A binder for this class I SAM-dependent methyltransferase from Actinomycetes faces a surface of mixed chemistry. Aliphatic side chains from a helix lie beside strands bearing tryptophans and histidines, with arginines and carboxylates close by. Covering the nonpolar groups releases water, but any polar group buried along with them needs a new partner.

The target sequence is: MLDVGCGTGVPVARSLAATGRRVTGVDISDVQIRRARELVPEAEFIRADATTLAFPPEAFDAVVCLYALIHIPVGEQPALLGRIASWLRPGGWLLVTTGHQAWTGTDEDWLGGGAAMWWSHADAATNRSWLLCAGLEVAHEEFVPEGDSGHVLFWARRPVS

The starting binder, a nanobody, is: QVQLVESGGGLVQAGGSLRLSCAASGSSISTYILGWYRQAPGKQREVVATSFSEDSTDYADSVKGRFTISRDNDKNTVDLQMNNLKPEDTADYYCRALRILSLEIILDYWGQGTQVTVSS

Predicted structure:
Amino acid sequence: MLDVGCGTGVPVARSLAATGRRVTGVDISDVQIRRARELVPEAEFIRADATTLAFPPEAFDAVVCLYALIHIPVGEQPALLGRIASWLRPGGWLLVTTGHQAWTGTDEDWLGGGAAMWWSHADAATNRSWLLCAGLEVAHEEFVPEGDSGHVLFWARRPVS
Amino acid sequence: QVQLVESGGGLVQAGGSLRLSCAASGSSISTYILGWYRQAPGKQREVVATSFSEDSTDYADSVKGRFTISRDNDKNTVDLQMNNLKPEDTADYYCRALRILSLEIILDYWGQGTQVTVSS
Repeated sequence: MLDVGCGTGVPVARSLAATGRRVTGVDISDVQIRRARELVPEAEFIRADATTLAFPPEAFDAVVCLYALIHIPVGEQPALLGRIASWLRPGGWLLVTTGHQAWTGTDEDWLGGGAAMWWSHADAATNRSWLLCAGLEVAHEEFVPEGDSGHVLFWARRPVS
Repeated sequence: QVQLVESGGGLVQAGGSLRLSCAASGSSISTYILGWYRQAPGKQREVVATSFSEDSTDYADSVKGRFTISRDNDKNTVDLQMNNLKPEDTADYYCRALRILSLEIILDYWGQGTQVTVSS
């Protein structure tokens, strides 16, 4: 399994590793990766940029991409989804968070807290179209509330054949 | 909230077969990672089989070729077919349902267990 934007590996990468599958986590932050290796020693962690990330075709039975897609430019997001789809085995699945309404913006005063933290996303219909164009089937789509807004969670599957 | 109830445990002779069933209630299991786990007396709980989807399953090496996990999203069940049972398979067997909603929100449910005893 691949966890893109894994952070400290807790709770997601740790919960996935407990299913008995080998988990590989990827995050751009050195601090997060060092923490993840301490907190989840049973998984493998790689510091990498999601926009340049490369794996062999069909290397994973599942990919989890929570809140990582929306931190890259919206124009690059379909290409990343296409690469993720290529990394899945036939019958493999993708769990991904996307926006529910089209938006491009930055967090308030996040320049004062560190490097630039900005995000952009398309609406749910556009993200669903991108998943279908990548050759994936959308098995489930759910709005996950977060205060006064929220994100859409897609459960997508690479067809068996 | 999901509730999981296991059934089908019991006493069986070595070489025999059992089918464990886990009935889920409260929510659909279609978006859950499902699994069977076991704990023998004095040992840690271990994964036996995992169903990530209808088409994606995995097994512990000690049970490959003997055990088959299957899910039925319409009946809201996950079963474990256990063939060619060995005394080493004696344990309490637990059903698990795991769903990932966000970076911080994991829904993780366990059944109460069913006991399997394999006599030599």

Residues are numbered sequentially along each chain, not by an antibody scheme. Each step mutates the best design so far, called the template. All structures and effects described here come from computation, not experiment.

## Step 1: Ser56

In terms of predicted binding, tyrosine in place of Ser56 leaves the binder on par with the template. In CDR2, serine only grazes target Arg21 and Asp61, whereas tyrosine lies against both, reaches Met1 and Trp93, and hydrogen-bonds to Arg21. Binder Ser53 also gains contact with target Trp93, but binder Ile33 and Phe52 lose it, which may cancel the benefit. Serine stays.

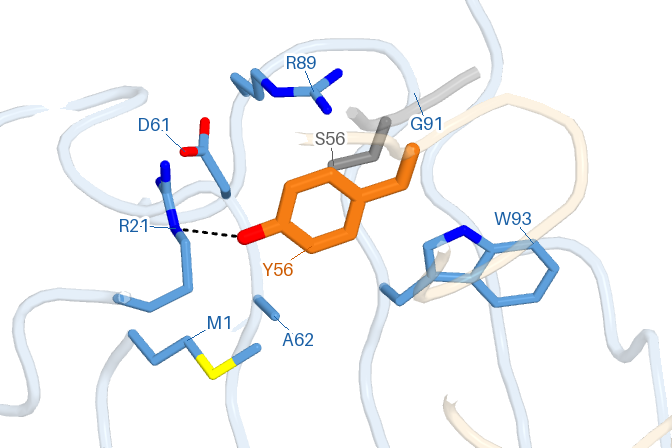
Tyrosine in place of Ser56, with the old side chain gray, the new one orange, and target residues including Arg21, Asp61 and Trp93 blue. Here and below, any dashes link polar atoms that lie close in one sampled model; the description keeps to bonds found in a majority of the models.

## Step 2: Thr31 and Leu101

Engineered into the template, valine in place of Thr31 and alanine in place of Leu101 loosen predicted binding. In CDR1, valine rests on target His140 and Trp155 just as threonine does. In CDR3, alanine keeps leucine's faint contact with target Val144 and Leu153 but no longer reaches Glu142. These small differences do not clearly explain the loss, and neither mutation is kept.

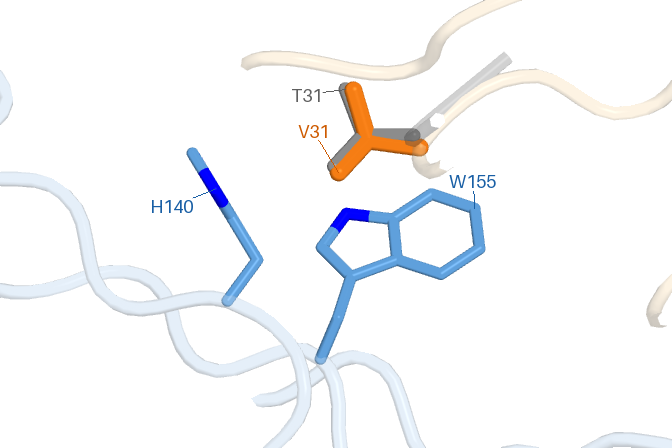
Valine in place of Thr31, beside target His140 and Trp155.

## Step 3: Ile100

Predicted affinity for the variant with threonine in place of Ile100 goes down sharply. This CDR3 isoleucine sits among target Val12, Leu16 and Leu95, where helix meets strand. The variant cannot be placed reliably on the target, so its contacts are unknown. Presumably a smaller side chain bearing a hydroxyl is a poor match for this hydrocarbon pocket. Isoleucine stays.

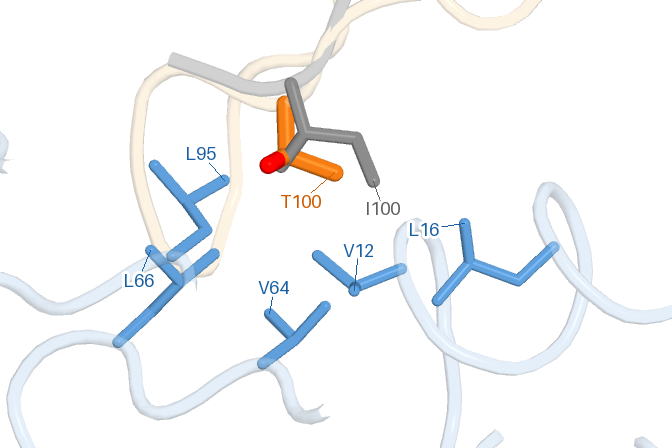
Threonine in place of Ile100, with target Val12, Leu16 and Leu95.

## Step 4: Thr50 and Ile100

In silico, alanine in place of Thr50 with leucine in place of Ile100 should lower affinity. Alanine, lacking a hydroxyl, gives up the hydrogen bond from CDR2 to the backbone of target Thr19. Leucine still meets target Leu16 and Leu95 but exchanges Val12 for Val64. Either the missing bond or the altered branching could be responsible, and both mutations are dropped.

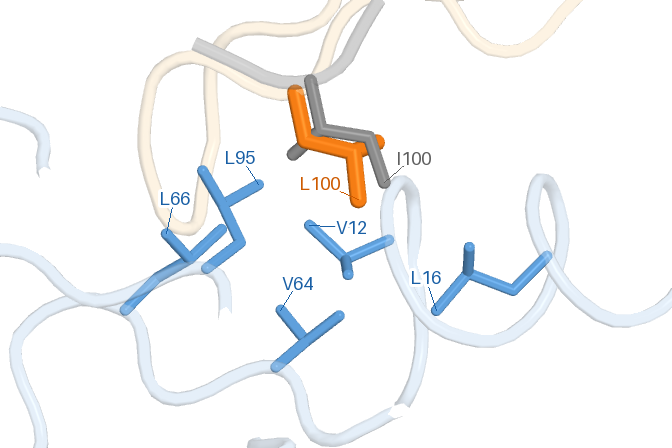
Leucine in place of Ile100, among target Val12, Leu16, Val64 and Leu95.

## Step 5: Arg96

With isoleucine in place of Arg96, the binder is expected to lose affinity relative to the template. This CDR3 arginine only brushes target Ser15, Ala18 and Thr19, and isoleucine makes no lasting contact. Binder Leu98 also leaves target Ser15, while binder Ser53 replaces Ile33 against target Trp93. The arginine, which is retained, may help position other binder residues.

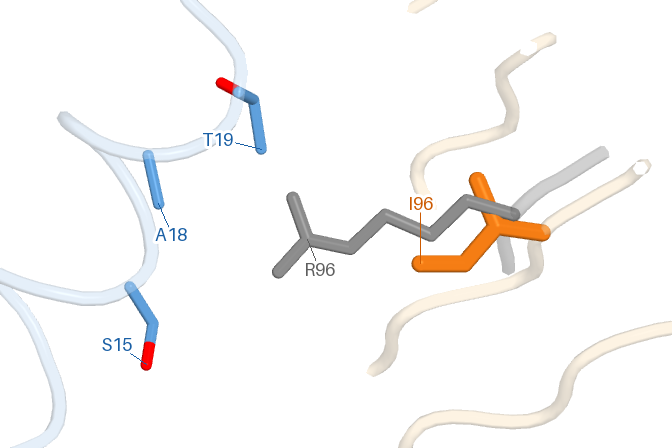
Isoleucine in place of Arg96, near target Ser15, Ala18 and Thr19.

## Step 6: Phe52 and Asp58

Glutamine in place of both Phe52 and Asp58 makes the binder inferior to the template in modelled binding. The phenyl ring in CDR2 spans target Met1, Thr19, Arg21 and Trp93; its replacement holds only Trp93, albeit with a hydrogen bond. Binder Gln58 still touches target Arg21 but cannot form aspartate's salt bridge, and framework Tyr37 loses its bond to the backbone of target Ala18. Any of these losses could matter, and the pair is discarded.

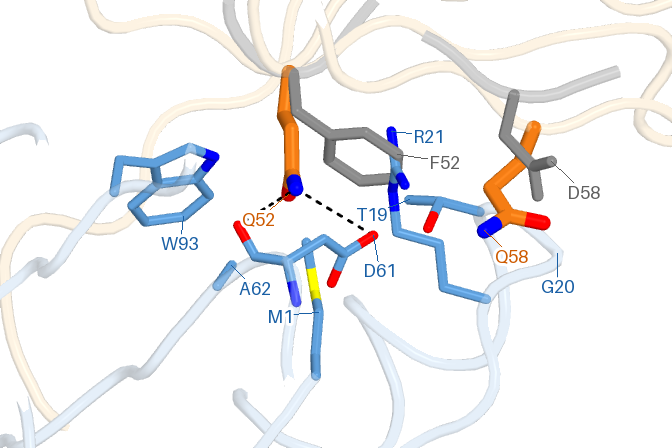
Glutamines in place of Phe52 and Asp58, with target Met1, Thr19, Arg21 and Trp93.

## Step 7: Tyr32 and Ile100

Engineered into the template, phenylalanine in place of both Tyr32 and Ile100 preserves predicted binding. Position 32 loses a marginal contact with target Trp155. Phe100 keeps target Val12, Leu16 and Leu95 and adds Ser15, suggesting that the pocket accepts a larger nonpolar group. Binder Arg99 gains target Trp155, while binder Tyr37 loses its hydrogen bond. The template is unchanged.

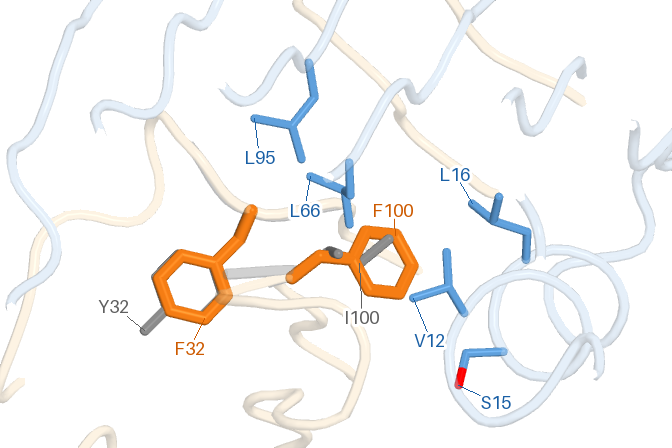
Phenylalanines in place of Ile100 and Tyr32, with target Val12, Ser15, Leu16 and Leu95.

## Step 8: Ser53 and Leu103

Predicted affinity for the variant with proline in place of Ser53 and isoleucine in place of Leu103 goes up. Serine skims target Gly91 and Trp93, whereas proline settles against Trp155 and may stiffen CDR2. Position 103 keeps target Tyr67 but releases Leu66, which binder Ile100 takes up. Binder Glu54 and Leu101 also gain target Arg157 and Val144, respectively. The two mutations cannot be credited separately, and both enter the template.

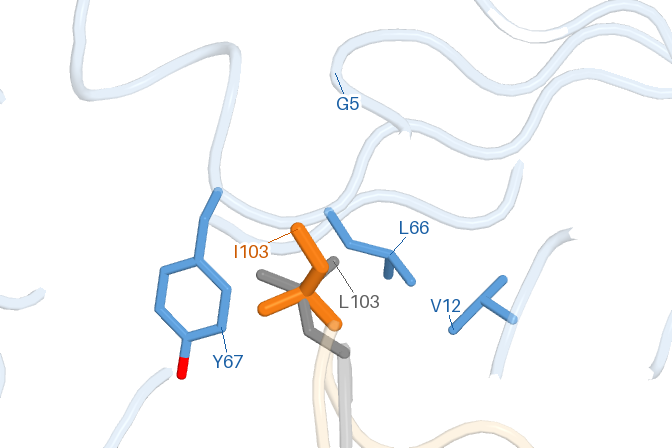
Isoleucine in place of Leu103, near target Leu66 and Tyr67.

## Step 9: Thr31 and Ser56

In silico, isoleucine in place of Thr31 with valine in place of Ser56 should not alter affinity. Isoleucine keeps target His140 but loses Trp155, and valine, like serine, hardly engages target Arg21 and Trp93. Binder Glu54 gains target Ala139 as binder Ile100 loses target Leu66. The added hydrocarbon apparently finds little to cover, and neither mutation is adopted.

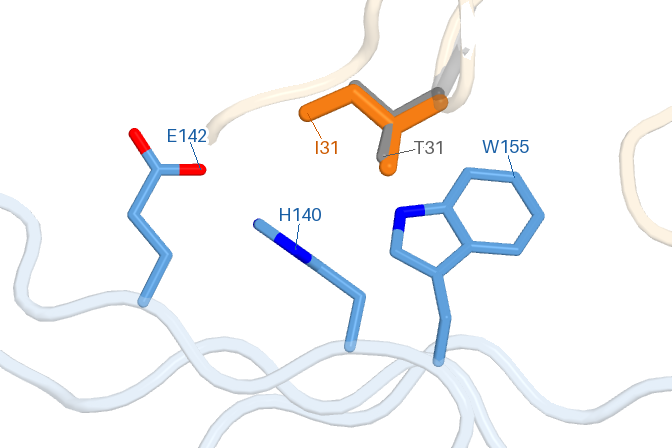
Isoleucine in place of Thr31, beside target His140, Glu142 and Trp155.

## Step 10: Phe52 and Arg96

With glutamate in place of Phe52 and glutamine in place of Arg96, the binder shows a large loss in computed affinity. No dependable model of the complex emerges. The mutations remove the ring covering target Met1, Arg21 and Trp93 and the arginine near target Ser15 and Ala18. Steps 5 and 6 suggest that both could contribute, and the template stands.

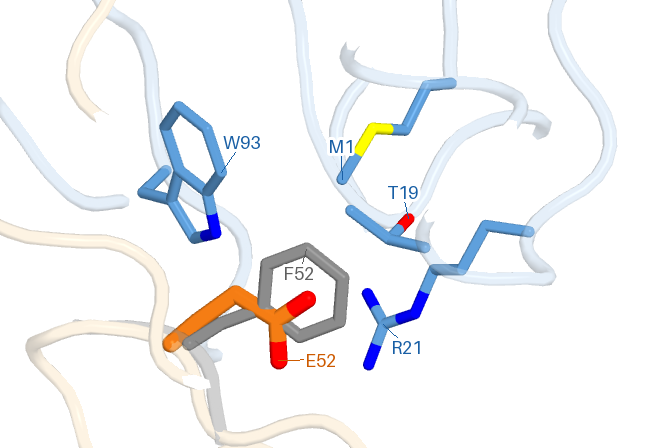
Glutamate in place of Phe52, with the variant laid onto the template's pose beside target Met1, Thr19, Arg21 and Trp93.

## Step 11: Ser56 and Ile100

In terms of predicted binding, tyrosine in place of Ser56 with proline in place of Ile100 makes the binder far inferior to the template. Its position on the target is again uncertain. Since Tyr56 alone is neutral in step 1, suspicion falls on proline, which may distort CDR3 and fall short of isoleucine's target partners Val12, Leu16, Leu66 and Leu95. Neither mutation is kept.

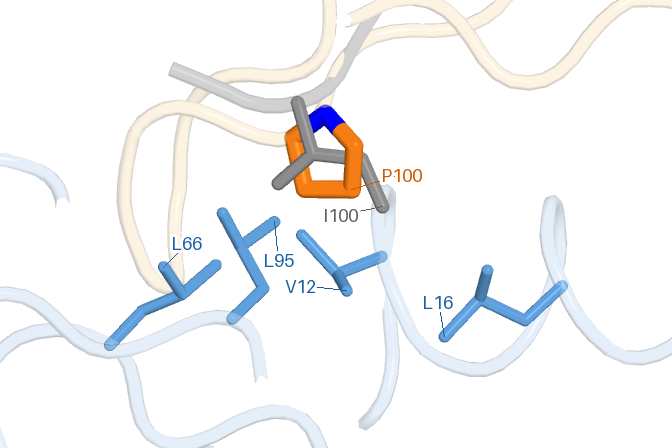
Proline in place of Ile100, with target Val12, Leu16, Leu66 and Leu95.

## Step 12: Phe52

Engineered into the template, asparagine in place of Phe52 loosens predicted binding. The small amide loses target Met1 and Arg21 and scarcely reaches Trp93. Binder Asp58 and Leu98 also lose their packing against target Arg21 and Ser15, respectively, and binder Glu54 shifts from target Arg157 to Ala139. This single mutation suggests that the broad ring helps seat the surrounding interface. Phenylalanine stays.

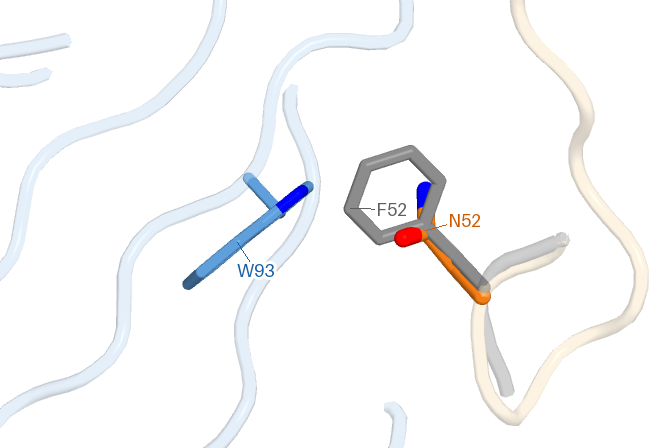
Asparagine in place of Phe52, with the old binder laid onto the new pose beside target Trp93.

## Step 13: Phe52 and Ile103

Predicted affinity for the variant with tyrosine in place of Phe52 and aspartate in place of Ile103 stays about the same. Tyrosine preserves the ring contacts with target Met1, Arg21 and Trp93 and adds a hydrogen bond to Thr19. Aspartate still lies against target Tyr67, perhaps exposed enough to remain hydrated, although binder Ile100 loses target Leu66. The pair is not carried forward.

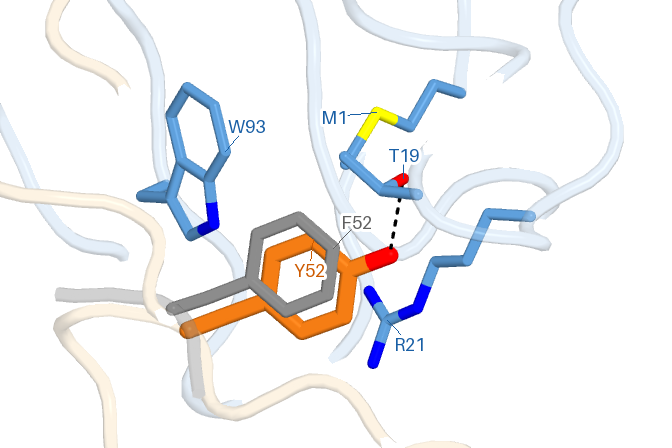
Tyrosine in place of Phe52, among target Met1, Thr19, Arg21 and Trp93.

## Step 14: Thr50 and Ile106

In silico, asparagine in place of Thr50 with lysine in place of Ile106 should lower affinity greatly. The contacts offer little explanation: asparagine keeps the bond to the backbone of target Thr19, and lysine keeps target Pro11 while adding a hydrogen bond to Ser15. Binder Glu54 trades target Arg157 for Trp93. Partly burying a charge against the helix may be costly, but this is not tested alone. Both mutations are dropped.

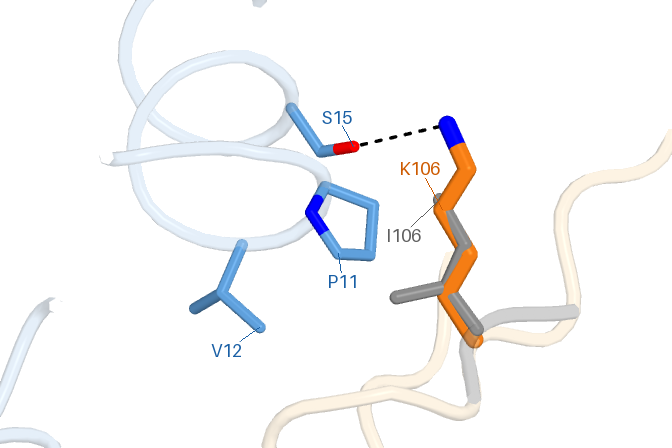
Lysine in place of Ile106, beside target Pro11, Val12 and Ser15.

## Step 15: Ser56

With glutamate in place of Ser56, the binder is expected to gain affinity over the template. Where serine makes only glancing contact, glutamate forms salt bridges with target Arg21 and Arg89 and a hydrogen bond to Trp93. These apparently outweigh repulsion from nearby target Asp61. Variants with tyrosine or valine here bring no gain, which points to complementary charge as the reason. Glu56 joins the template.

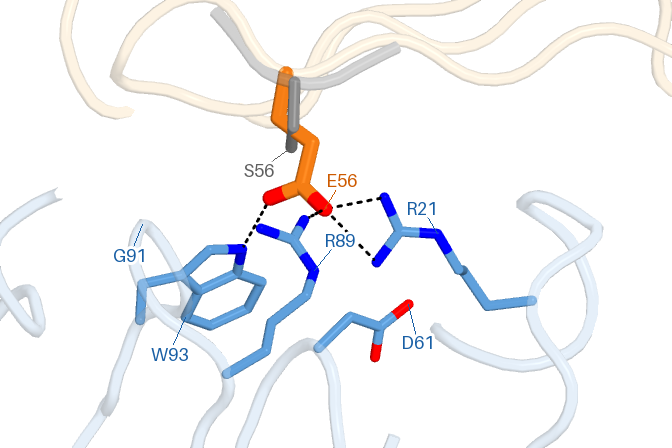
Glutamate in place of Ser56, among target Arg21, Asp61, Arg89 and Trp93.

## Step 16: Glu54 and Asp55

Proline in place of Glu54 with glycine in place of Asp55 makes the binder superior to the template in modelled binding. Position 54 gives up a salt bridge with target Arg157, but now nestles against Trp93, Trp155 and Arg157 and bonds to that arginine through its backbone. Position 55 has no persistent contact before or after, though glycine may ease the turn. The backbone of binder Pro53 gains a hydrogen bond to target His140, and binder Glu56 closes on target Trp93. Both mutations are kept, their separate shares unknown.

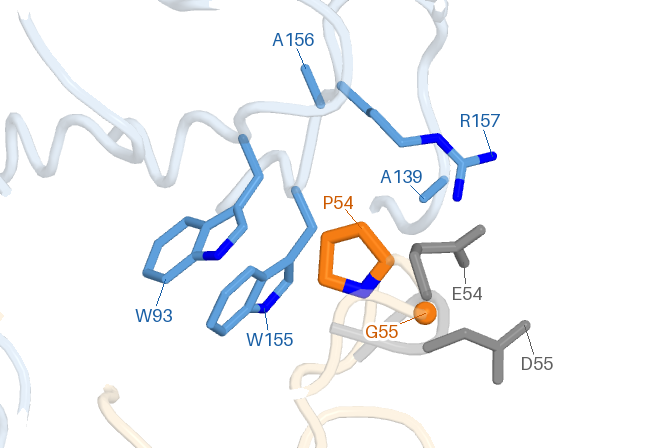
Proline and glycine in place of Glu54 and Asp55, near target Trp93, Trp155 and Arg157.

## Step 17: Ser102

Engineered into the template, lysine in place of Ser102 loosens predicted binding. Serine lightly touches target Val12, Leu66 and His151, whereas lysine reaches Tyr67 and forms a salt bridge with Glu146. Binder Ile103 gains target Leu66, but binder Leu101 loses both its contact with target Val144 and its backbone hydrogen bond to His151. The new ion pair probably fails to repay that disturbance, and serine stays.

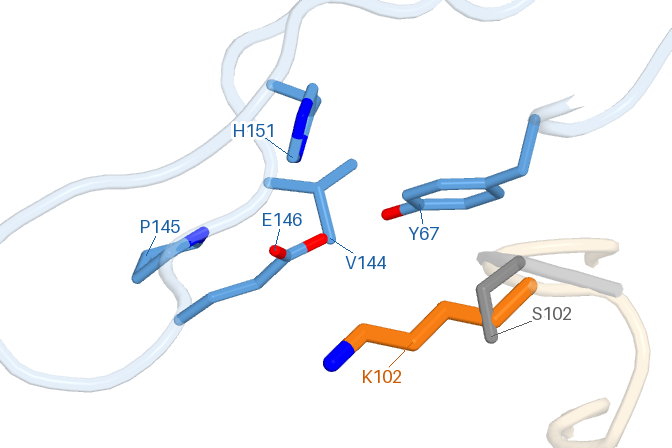
Lysine in place of Ser102, near target Tyr67, Val144, Glu146 and His151.

## The resulting interface

The best design is the template from step 16, predicted to bind far better than the starting nanobody. It carries the mutations to Pro53, Pro54, Gly55, Glu56 and Ile103.

Its sequence is: QVQLVESGGGLVQAGGSLRLSCAASGSSISTYILGWYRQAPGKQREVVATSFPPGETDYADSVKGRFTISRDNDKNTVDLQMNNLKPEDTADYYCRALRILSIEIILDYWGQGTQVTVSS

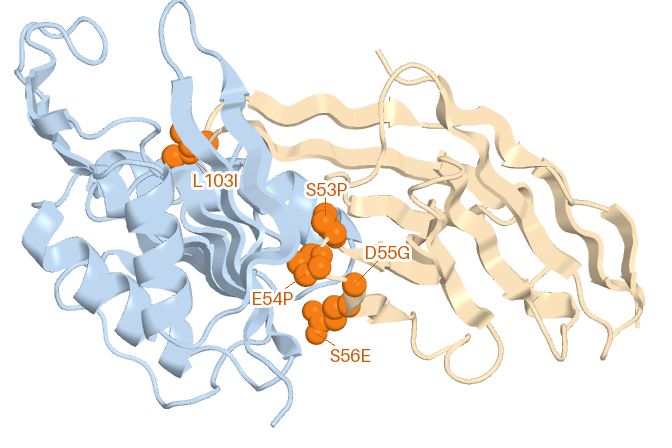
The final complex, with the target pale blue, the binder pale orange, and side chains that differ from the start as orange spheres.

The predictions favor a binder with two nonpolar anchors. Position 100 needs a sizeable hydrophobic side chain for the pocket formed by target Val12, Leu16, Leu66 and Leu95; isoleucine serves, and phenylalanine appears tolerated. Position 52 needs an aromatic ring against target Arg21 and Trp93. Around these, the models favor carboxylates at 56 and 58 facing the target's arginines, and a Pro53-Pro54-Gly55 turn that sets its prolines against the target's tryptophans. They also support retaining binder Thr50, Arg96, Leu101 and Ile106, though only Arg96 is tested alone.

The predictions argue against threonine or proline at 100, nonaromatic polar residues at 52, and lysine at 102 or possibly 106. An added hydrogen bond or salt bridge appears most useful where it leaves the neighboring packing and backbone bonds intact.